Interviewer: The target is a DUF4219 domain-containing protein from Conoideocrella luteorostrata: MDHSKSPSSHPSLQGTSNWNQWILIIKKLAVAEGVWQYLDPEAPNRPEFNEPIELIPGLVNPDATSIVDLDADDFKRFDFLTTQYRTRLQGYYRQKKAIASIQRHIILTIGNYYDIMVLEEDVAG

The binder starts as: MADEEIKKLRRRLKALESPDKEAQIEALADLIYDSRRRTKGGRKKFKGMSEEEKREAAREIAKERFKRR

Predicted complex (target, then binder):
Amino acid sequence: MDHSKSPSSHPSLQGTSNWNQWILIIKKLAVAEGVWQYLDPEAPNRPEFNEPIELIPGLVNPDATSIVDLDADDFKRFDFLTTQYRTRLQGYYRQKKAIASIQRHIILTIGNYYDIMVLEEDVAG
Amino acid sequence: MADEEIKKLRRRLKALESPDKEAQIEALADLIYDSRRRTKGGRKKFKGMSEEEKREAAREIAKERFKRR
């Protein structure tokens, strides 16, 4: 809501005349989605984009093989950690979709330019 | 893994921002090649071509985008 440019107005890449503008808009899209940190080629310590690791009961009690093996205190601890894990997993899938959308946007803004130069009578595959 | 696609995209963004025009042209050619492989119109244009012919066609389009600028 606080952006100065709409992401839907990204121009097709035409050449060196709009090269920097095209890259800048891709960066702005990635920043808006909170994923630029994964894509920035100049970042010296960029985070890896990895799925959060699922928790096991053994993390709170090494002798536990299932949640029924946890006493009340260990269960509270495990439940708190599981809630954090699920929140992180939701964020991971949101960001994964955002990155896929940016990749699709790149393909469409390059493909749109040369798709004008190619036939569009292709049948649904 | 999604991380491999992210690394590929990062590498392409780096090349596109490079001051080396040959690196920019090659990165653009790679993107055009990938776009043609992934779109119905692009696959039609590549029909009957060898892999080397596909790469050369993508490179020629990338070079043409630089000629008029």
């Amino acid at each position: 809501m606080d952006h100065s440019k709409s992401p839907s107005s990204h121009p097709s890449l035409q050449g060196t005349s709009n090269w920097n503008q095209w890259i800048l808009i891709i960066k702005k899209l990635a920043v808006a989605e909170g994923v630029w940190q994964y894509l920035d080629p100049e970042a010296p310590n960029r985070p890896e984009f990895n799925e959060p690791i699922e928790l096991i009961p053994g993390l709170v009690n090494p002798d536990a093989t299932s949640i029924v093996d946890l006493d009340a205190d260990d269960f509270k601890r495990f439940d708190f950690l599981t809630t954090q894990y699920r929140t992180r997993l939701q964020g991971y899938y949101r960001q994964k979709k955002a990155i896929a959308s940016i990749q699709r946007h790149i393909i469409l803004t390059i493909g749109n330019y040369y798709d004008i130069m190619v036939l569009e009578e292709d049948v649904a595959g | 893994m999604a991380d491999e696609e992210i690394k590929k995209l990062r590498r392409r963004l780096k090349a596109l921002e490079s001051p080396d025009k040959e690196a920019q042209i090659e990165a653009l050619a790679d993107l055009i090649y990938d776009s043609r492989r992934r779109t119905k119109g692009g696959r039609k244009k590549f029909k009957g071509m060898s892999e080397e012919e596909k790469r050369e066609a993508a490179r020629e389009i990338a070079k043409e985008r630089f000629k008029r600028r």

Designer: Every structure here, and every gain, loss or tie in binding, is a computational estimate rather than a measurement.

Interviewer: The first mutant is S35→H, in the binder's second helix, where serine grazes the target's I107 and G111. Is predicted binding tightened or loosened?

Designer: Loosened, by the look of it, and the binder has no reliable placement. The larger ring may be awkward to accommodate there.

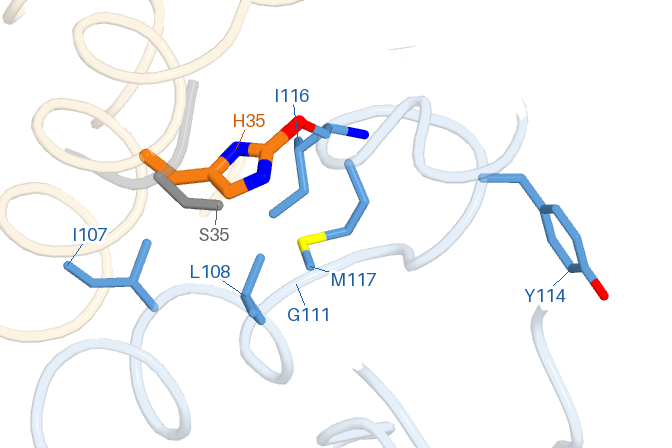
S35→H near target I107 and G111, with the old side chain gray, the new one orange and target residues blue. In every panel, a dashed line is a polar contact in that particular model; the description keeps to bonds found in a majority of the models.

Interviewer: Next come R10→M, L13→K and I32→L. In the first helix, R10 lies against target Y38, L39, D40 and R46, and L13 brushes target W36, L39 and P41. I32, in the second, meets target I110. Where does this stand relative to the parent sequence?

Designer: Far behind in predicted binding, with no trustworthy pose. Lysine's charge may suit that greasy patch poorly, but no edit is isolated.

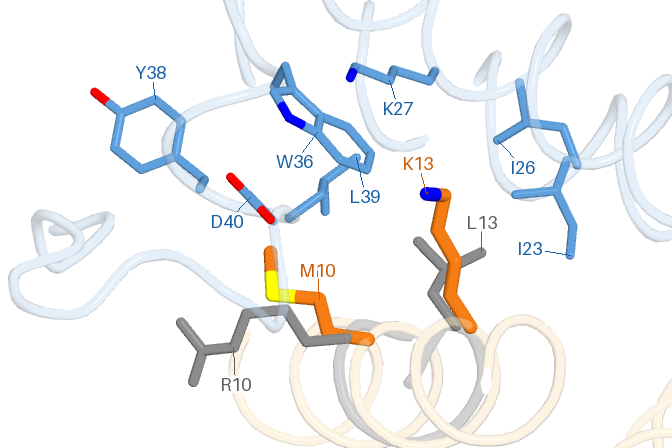
R10→M and L13→K, laid onto the earlier pose, near target W36, Y38, L39 and D40.

Interviewer: Binder A2 rests on target F49, and L28 skims target L13, W19 and I110. Do A2→R and L28→M improve complementarity?

Designer: No, predicted binding is about unchanged. The pose shifts, and M28 settles against target I110 while R2 finds no steady partner. The gains and losses may cancel.

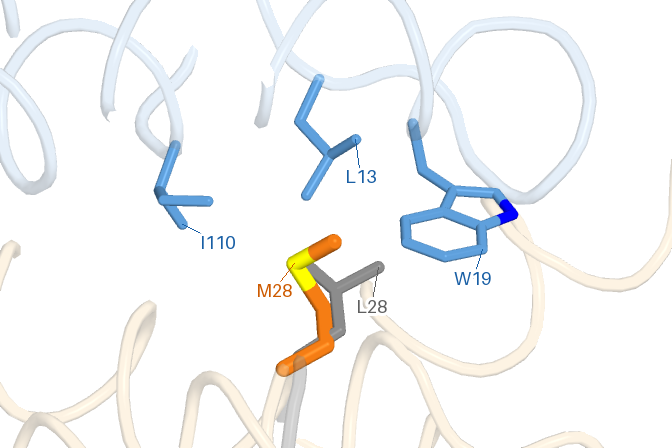
L28→M beside target L13, W19 and I110.

Interviewer: Now E5→D and E17→F, in the first helix. E5 hydrogen-bonds to target Q103; E17 touches target I23, near the like-charged E42. Is the pair predicted to strengthen or weaken binding?

Designer: To weaken it greatly, leaving the placement uncertain. The shorter aspartate may not reach Q103, though the bulky phenylalanine could equally be responsible.

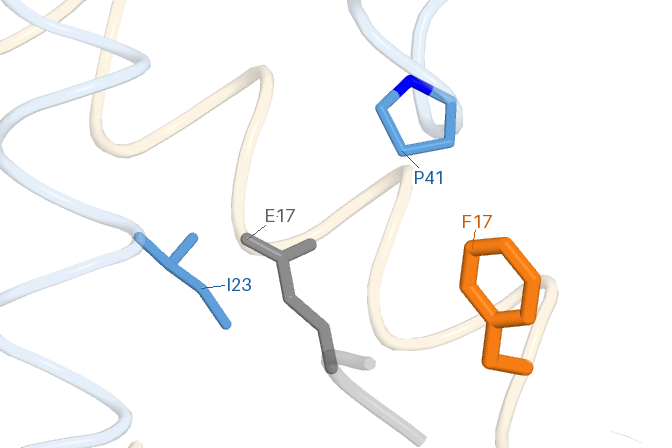
E17→F, laid onto the earlier pose, near target I23 and P41.

Interviewer: Take D3→V, R10→Y and R65→Y. D3 hydrogen-bonds to the target's F49 backbone, R10 lies along its Y38 loop, and R65, in the fourth helix, grazes target L13, Q14, G15 and I110. If built, would this beat the parent sequence?

Designer: Probably not; it is predicted to fall far short, without a dependable pose. Valine's side chain cannot hydrogen-bond, and either tyrosine might crowd its site.

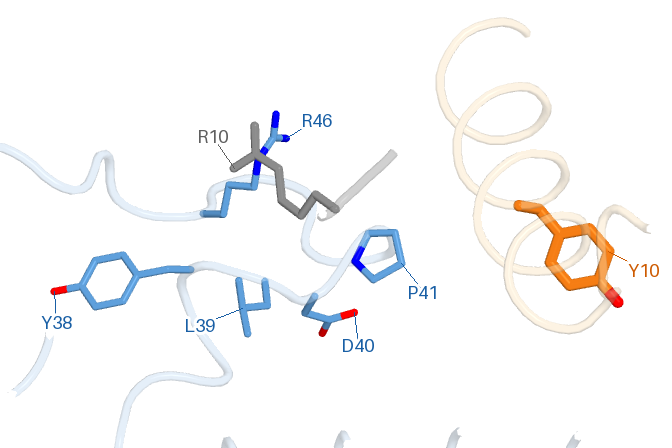
R10→Y, laid onto the earlier pose, near target Y38, L39, D40 and R46.

Interviewer: Tell me plainly whether E5→V, L13→Y and I32→M help or harm. They replace the binder's bond to target Q103, its light touch near W36 and its contact with I110.

Designer: They harm predicted binding badly, and no convincing complex emerges. Losing the bond or enlarging binder L13 could matter, but I cannot separate the edits.

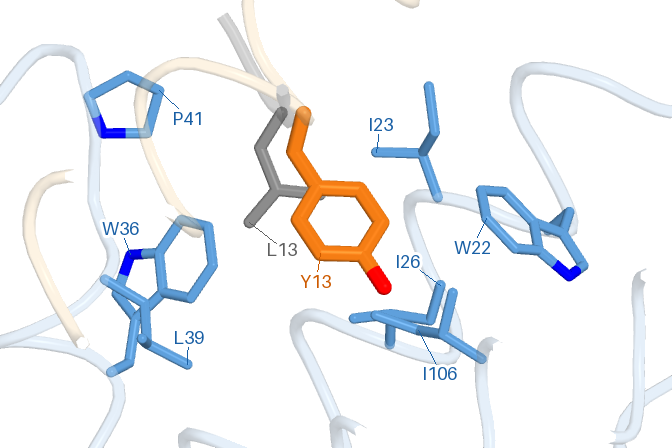
L13→Y, laid onto the earlier pose, near target W22, W36, L39 and P41.

Interviewer: D3→T changes the residue bonded to the target's F49 backbone, and R36→D changes a second-helix residue with no steady partner. Tightened or loosened?

Designer: Seemingly neither, in the prediction. T3 keeps that bond and adds one to target N50, while D36 stays unengaged. The pose shifts, costing contacts with target I106 and W19. A small polar side chain seems sufficient at position 3.

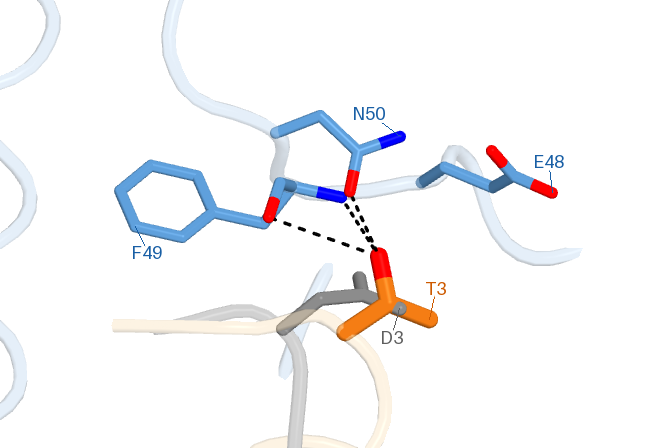
D3→T beside target E48, F49 and N50.

Interviewer: What about R10→L alone, replacing the arginine beside target Y38, L39, D40 and R46? Where does it stand?

Designer: Level with the parent sequence in predicted binding, but in a different pose, with L10 against target W22, I23 and P41. Leucine plausibly suits that nonpolar surface, so the tie doesn't show that it can do arginine's job.

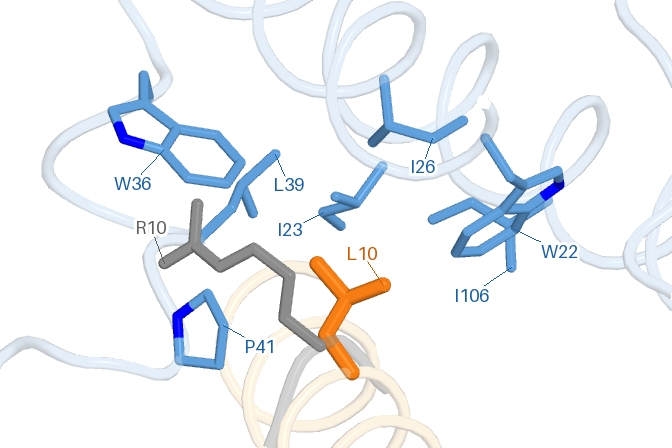
R10→L, with the old binder laid onto the new pose, near target W22, I23 and P41.

Interviewer: Binder R36 has no lasting target contact. Does R36→A improve the fit?

Designer: Yes, predicted binding improves, and this becomes the parent sequence. A36 has no steady partner either, so its contacts don't explain the gain. The pose shifts: binder E17 forms a salt bridge with target K27 and leaves E42, while D3 loses its backbone bond. Removing a long charged chain may let the helix settle differently.

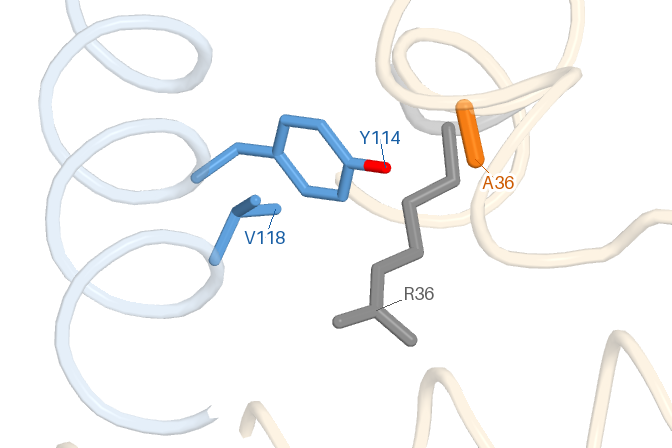
R36→A near target Y114 and V118.

Interviewer: Next are R10→F, L28→M and G42→F. R10 now bonds to the target's Y38 backbone, L28 contacts target L13, W19, I110 and Y113, and the backbone of G42, in the third helix, bonds to target Y114. Is binding predicted to strengthen or weaken?

Designer: To weaken sharply, with no credible placement. Methionine at 28 was tolerated earlier, so I suspect the phenylalanines: one removes arginine's hydrogen bonding, and the other adds bulk where glycine approaches closely.

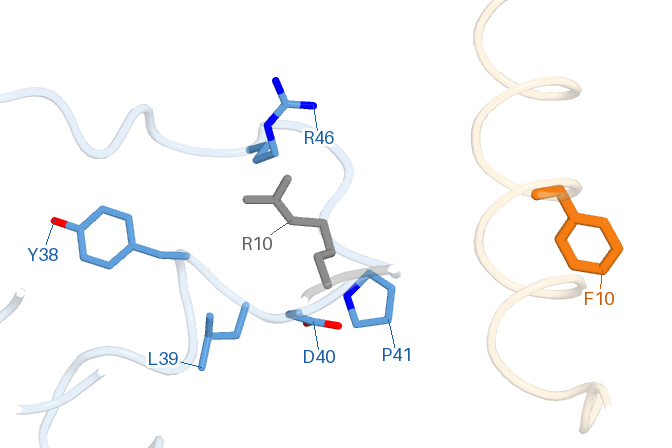
R10→F, laid onto the earlier pose, near target Y38, L39, P41 and R46.

Interviewer: Consider A2→F, I6→F and R38→K. A2 is currently unengaged, I6 sits against target F49 and I99, and R38 against target I107. Would this beat the parent sequence?

Designer: Probably not; it is predicted to fall short. F2 reaches target K96 and F6 meets Y38, L39 and F49, but I99 is no longer held by that residue, and K38 only grazes I107. The new rings may not repay the lost packing.

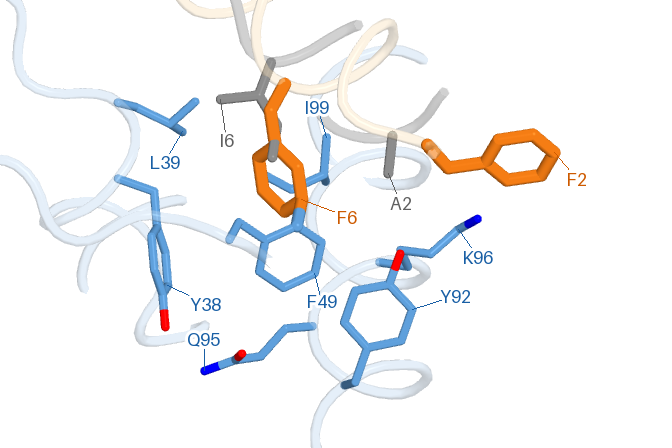
I6→F and A2→F near target Y38, F49, K96 and I99.

Interviewer: Do K7→E, K44→R and R65→I help or harm? K7, in the first helix, and K44, in the third, lack steady partners; R65 leans on target Y113.

Designer: They help predicted binding, and all three carry forward. E7 forms a salt bridge with target R46, I65 nestles against target L13 and Y113, and R44 stays unengaged. Binder R68 also gains backbone bonds with target T16. Charge pairing and nonpolar packing are both plausible causes, though neither is isolated.

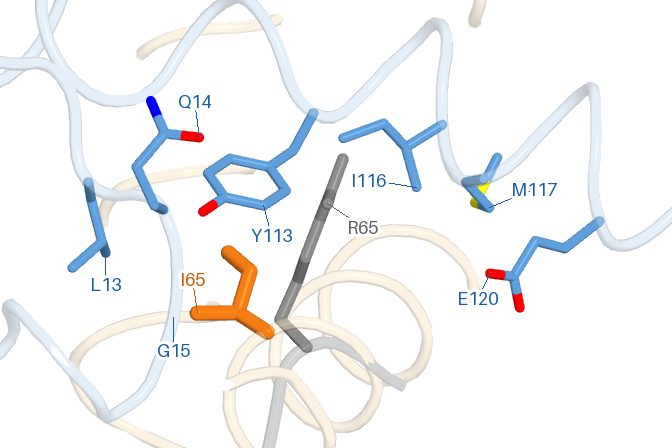
R65→I near target L13, Y113 and I116.

Interviewer: Now L9→F, Q24→P and I61→A. Binder L9 touches target L39, Q24 touches W19, and I61, in the fourth helix, touches Y114 and M117. Tightened or loosened?

Designer: Loosened, the prediction suggests. F9 spreads across target L39, I99, I102, Q103 and I106, but P24 nearly loses W19, and A61 meets only I116. Proline may disturb its helix, and alanine covers less surface.

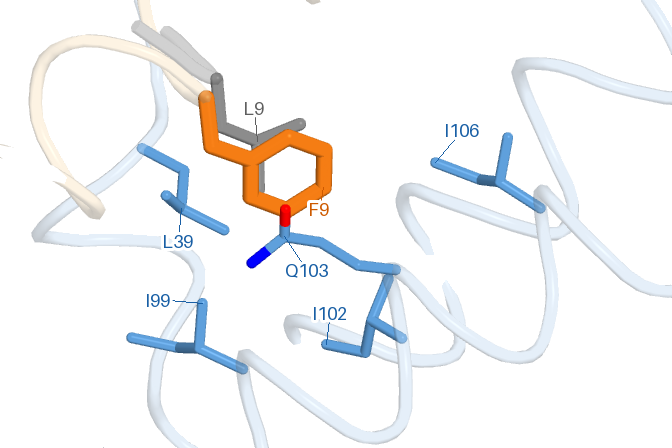
L9→F among target L39, I99, I102, Q103 and I106.

Interviewer: Binder L16 contacts target W19 and W22, with a backbone bond to W19, while I32 touches and backbone-bonds to target Y114. Where do L16→W and I32→L leave us?

Designer: Ahead in predicted binding, giving a new parent sequence. W16 loses the backbone bond but covers target W19, W22 and I23. L32 keeps Y114 and adds I110, which binder L31 also reaches. Both edits seem to cover hydrophobic surface better, so I cannot credit just one.

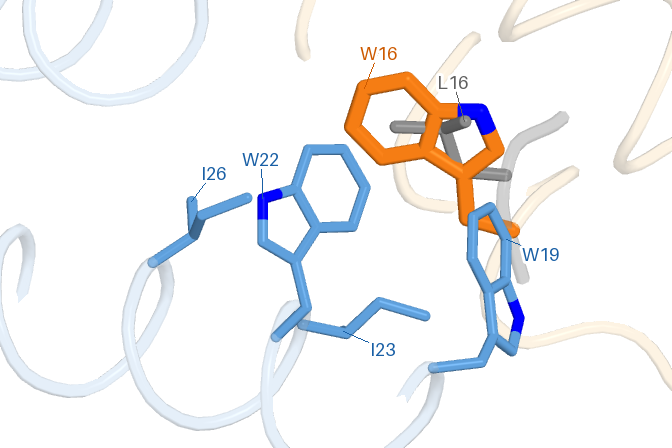
L16→W beside target W19, W22, I23 and I26.

Interviewer: W16→L replaces that tryptophan, and S35→H replaces a serine now resting on target I107. Does complementarity improve?

Designer: No, predicted binding worsens. L16 touches the same target residues and regains its backbone bond, and H35 adds target Y114, but binder L32 and A36 lose their backbone bonds to Y114. Histidine also hurt on its own, so it may be displacing the second helix.

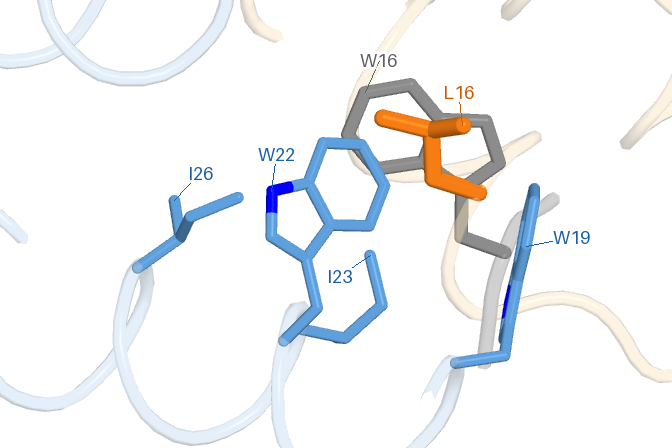
W16→L beside target W19, W22 and I23.

Interviewer: Then L9→F, L32→I and G41→E. L9 meets target L39, L32 holds I110 and Y114, and G41, in the third helix, brushes Y114 and D115. Stronger or weaker?

Designer: Predicted to be weaker. F9 again gathers hydrophobic neighbours, but I32 loses target Y114 and hardly reaches I110. E41 sits near target D115, where like charges probably repel.

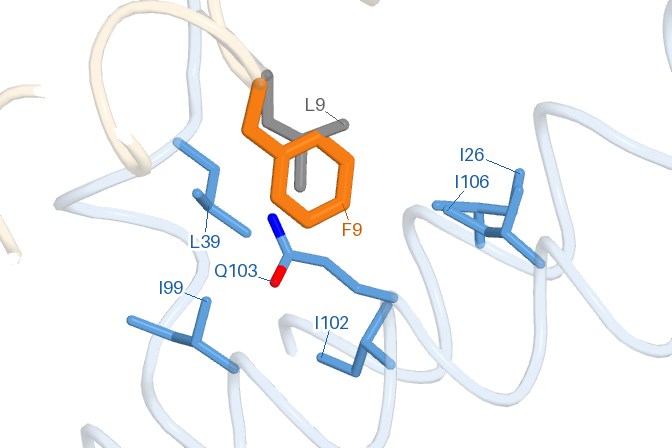
L9→F among target I26, L39, I99 and I106.

Interviewer: Suppose L9→F were built alone, replacing the leucine on target L39. Would it beat the parent sequence?

Designer: Probably not; predicted binding falls short. F9 touches target L39, I99, I102, Q103 and I106, yet binder L31 loses I106, and L32 and A36 lose their bonds to Y114. The ring may gain local contacts at the expense of the second helix's seating.

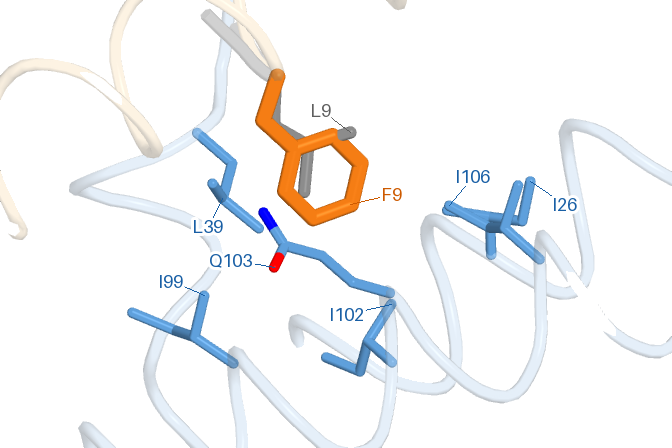
L9→F near target L39, I102, Q103 and I106.

Interviewer: Do E5→Y, W16→E and L31→K help or harm? E5 now just skims target Q103, W16 covers W19, W22 and I23, and L31 lies against I106 and I110.

Designer: They harm predicted binding severely, and the pose becomes unreliable. Putting charges against two hydrophobic patches is the likeliest cause, though tyrosine may contribute.

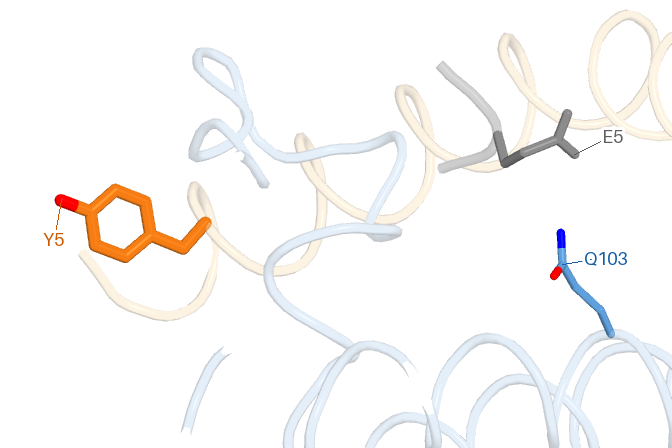
E5→Y, laid onto the earlier pose, near target Q103.

Interviewer: Which design comes out best overall?

Designer: The one carrying K7→E, L16→W, I32→L, R36→A, K44→R and R65→I. Its predicted binding is far better than the start's, and its modelled interface is confident.

Its sequence is: MADEEIEKLRRRLKAWESPDKEAQIEALADLLYDSARRTKGGRRKFKGMSEEEKREAAREIAKEIFKRR

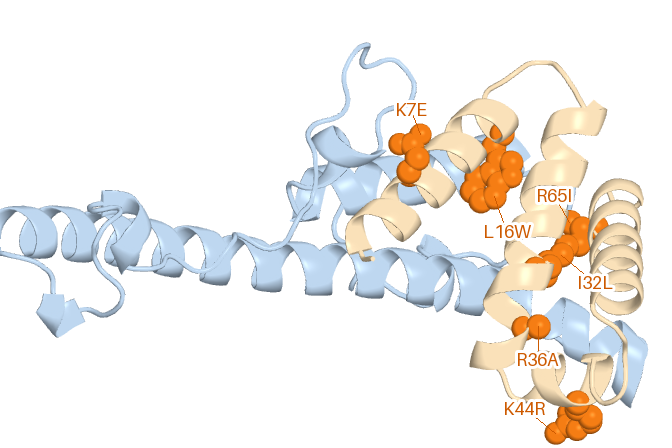
The final complex, with the target pale blue, the binder pale orange and side chains that differ from the start as orange spheres.

Interviewer: What does this target want from a binder?

Designer: The predictions favor broad hydrophobic coverage with polar contacts at the edge. In the first helix, that means aliphatic I6, L9 and L13 along the target's W36, Y38, L39 and F49, and a large aromatic at 16 against its W19, W22 and I23. Acidic binder residues at 3 and 7 pair with target R46, while R10 bonds to the nearby backbone.

In the second helix, they favor leucines at 31 and 32 against target I106, I110 and Y114, with small residues at 35 and 36. In the fourth, isoleucines at 61 and 65 cover target Y113 and its neighbours. Several of these preferences rest on combined edits or on the modelled contacts alone.

The clearest things to avoid are phenylalanine at 9 and histidine at 35, each predicted to weaken binding by itself. More tentatively, avoid aromatics at 10, charges on the hydrophobic patches and an acid beside target D115. Extra contacts at one position seem worthwhile only if the rest of the binder stays seated.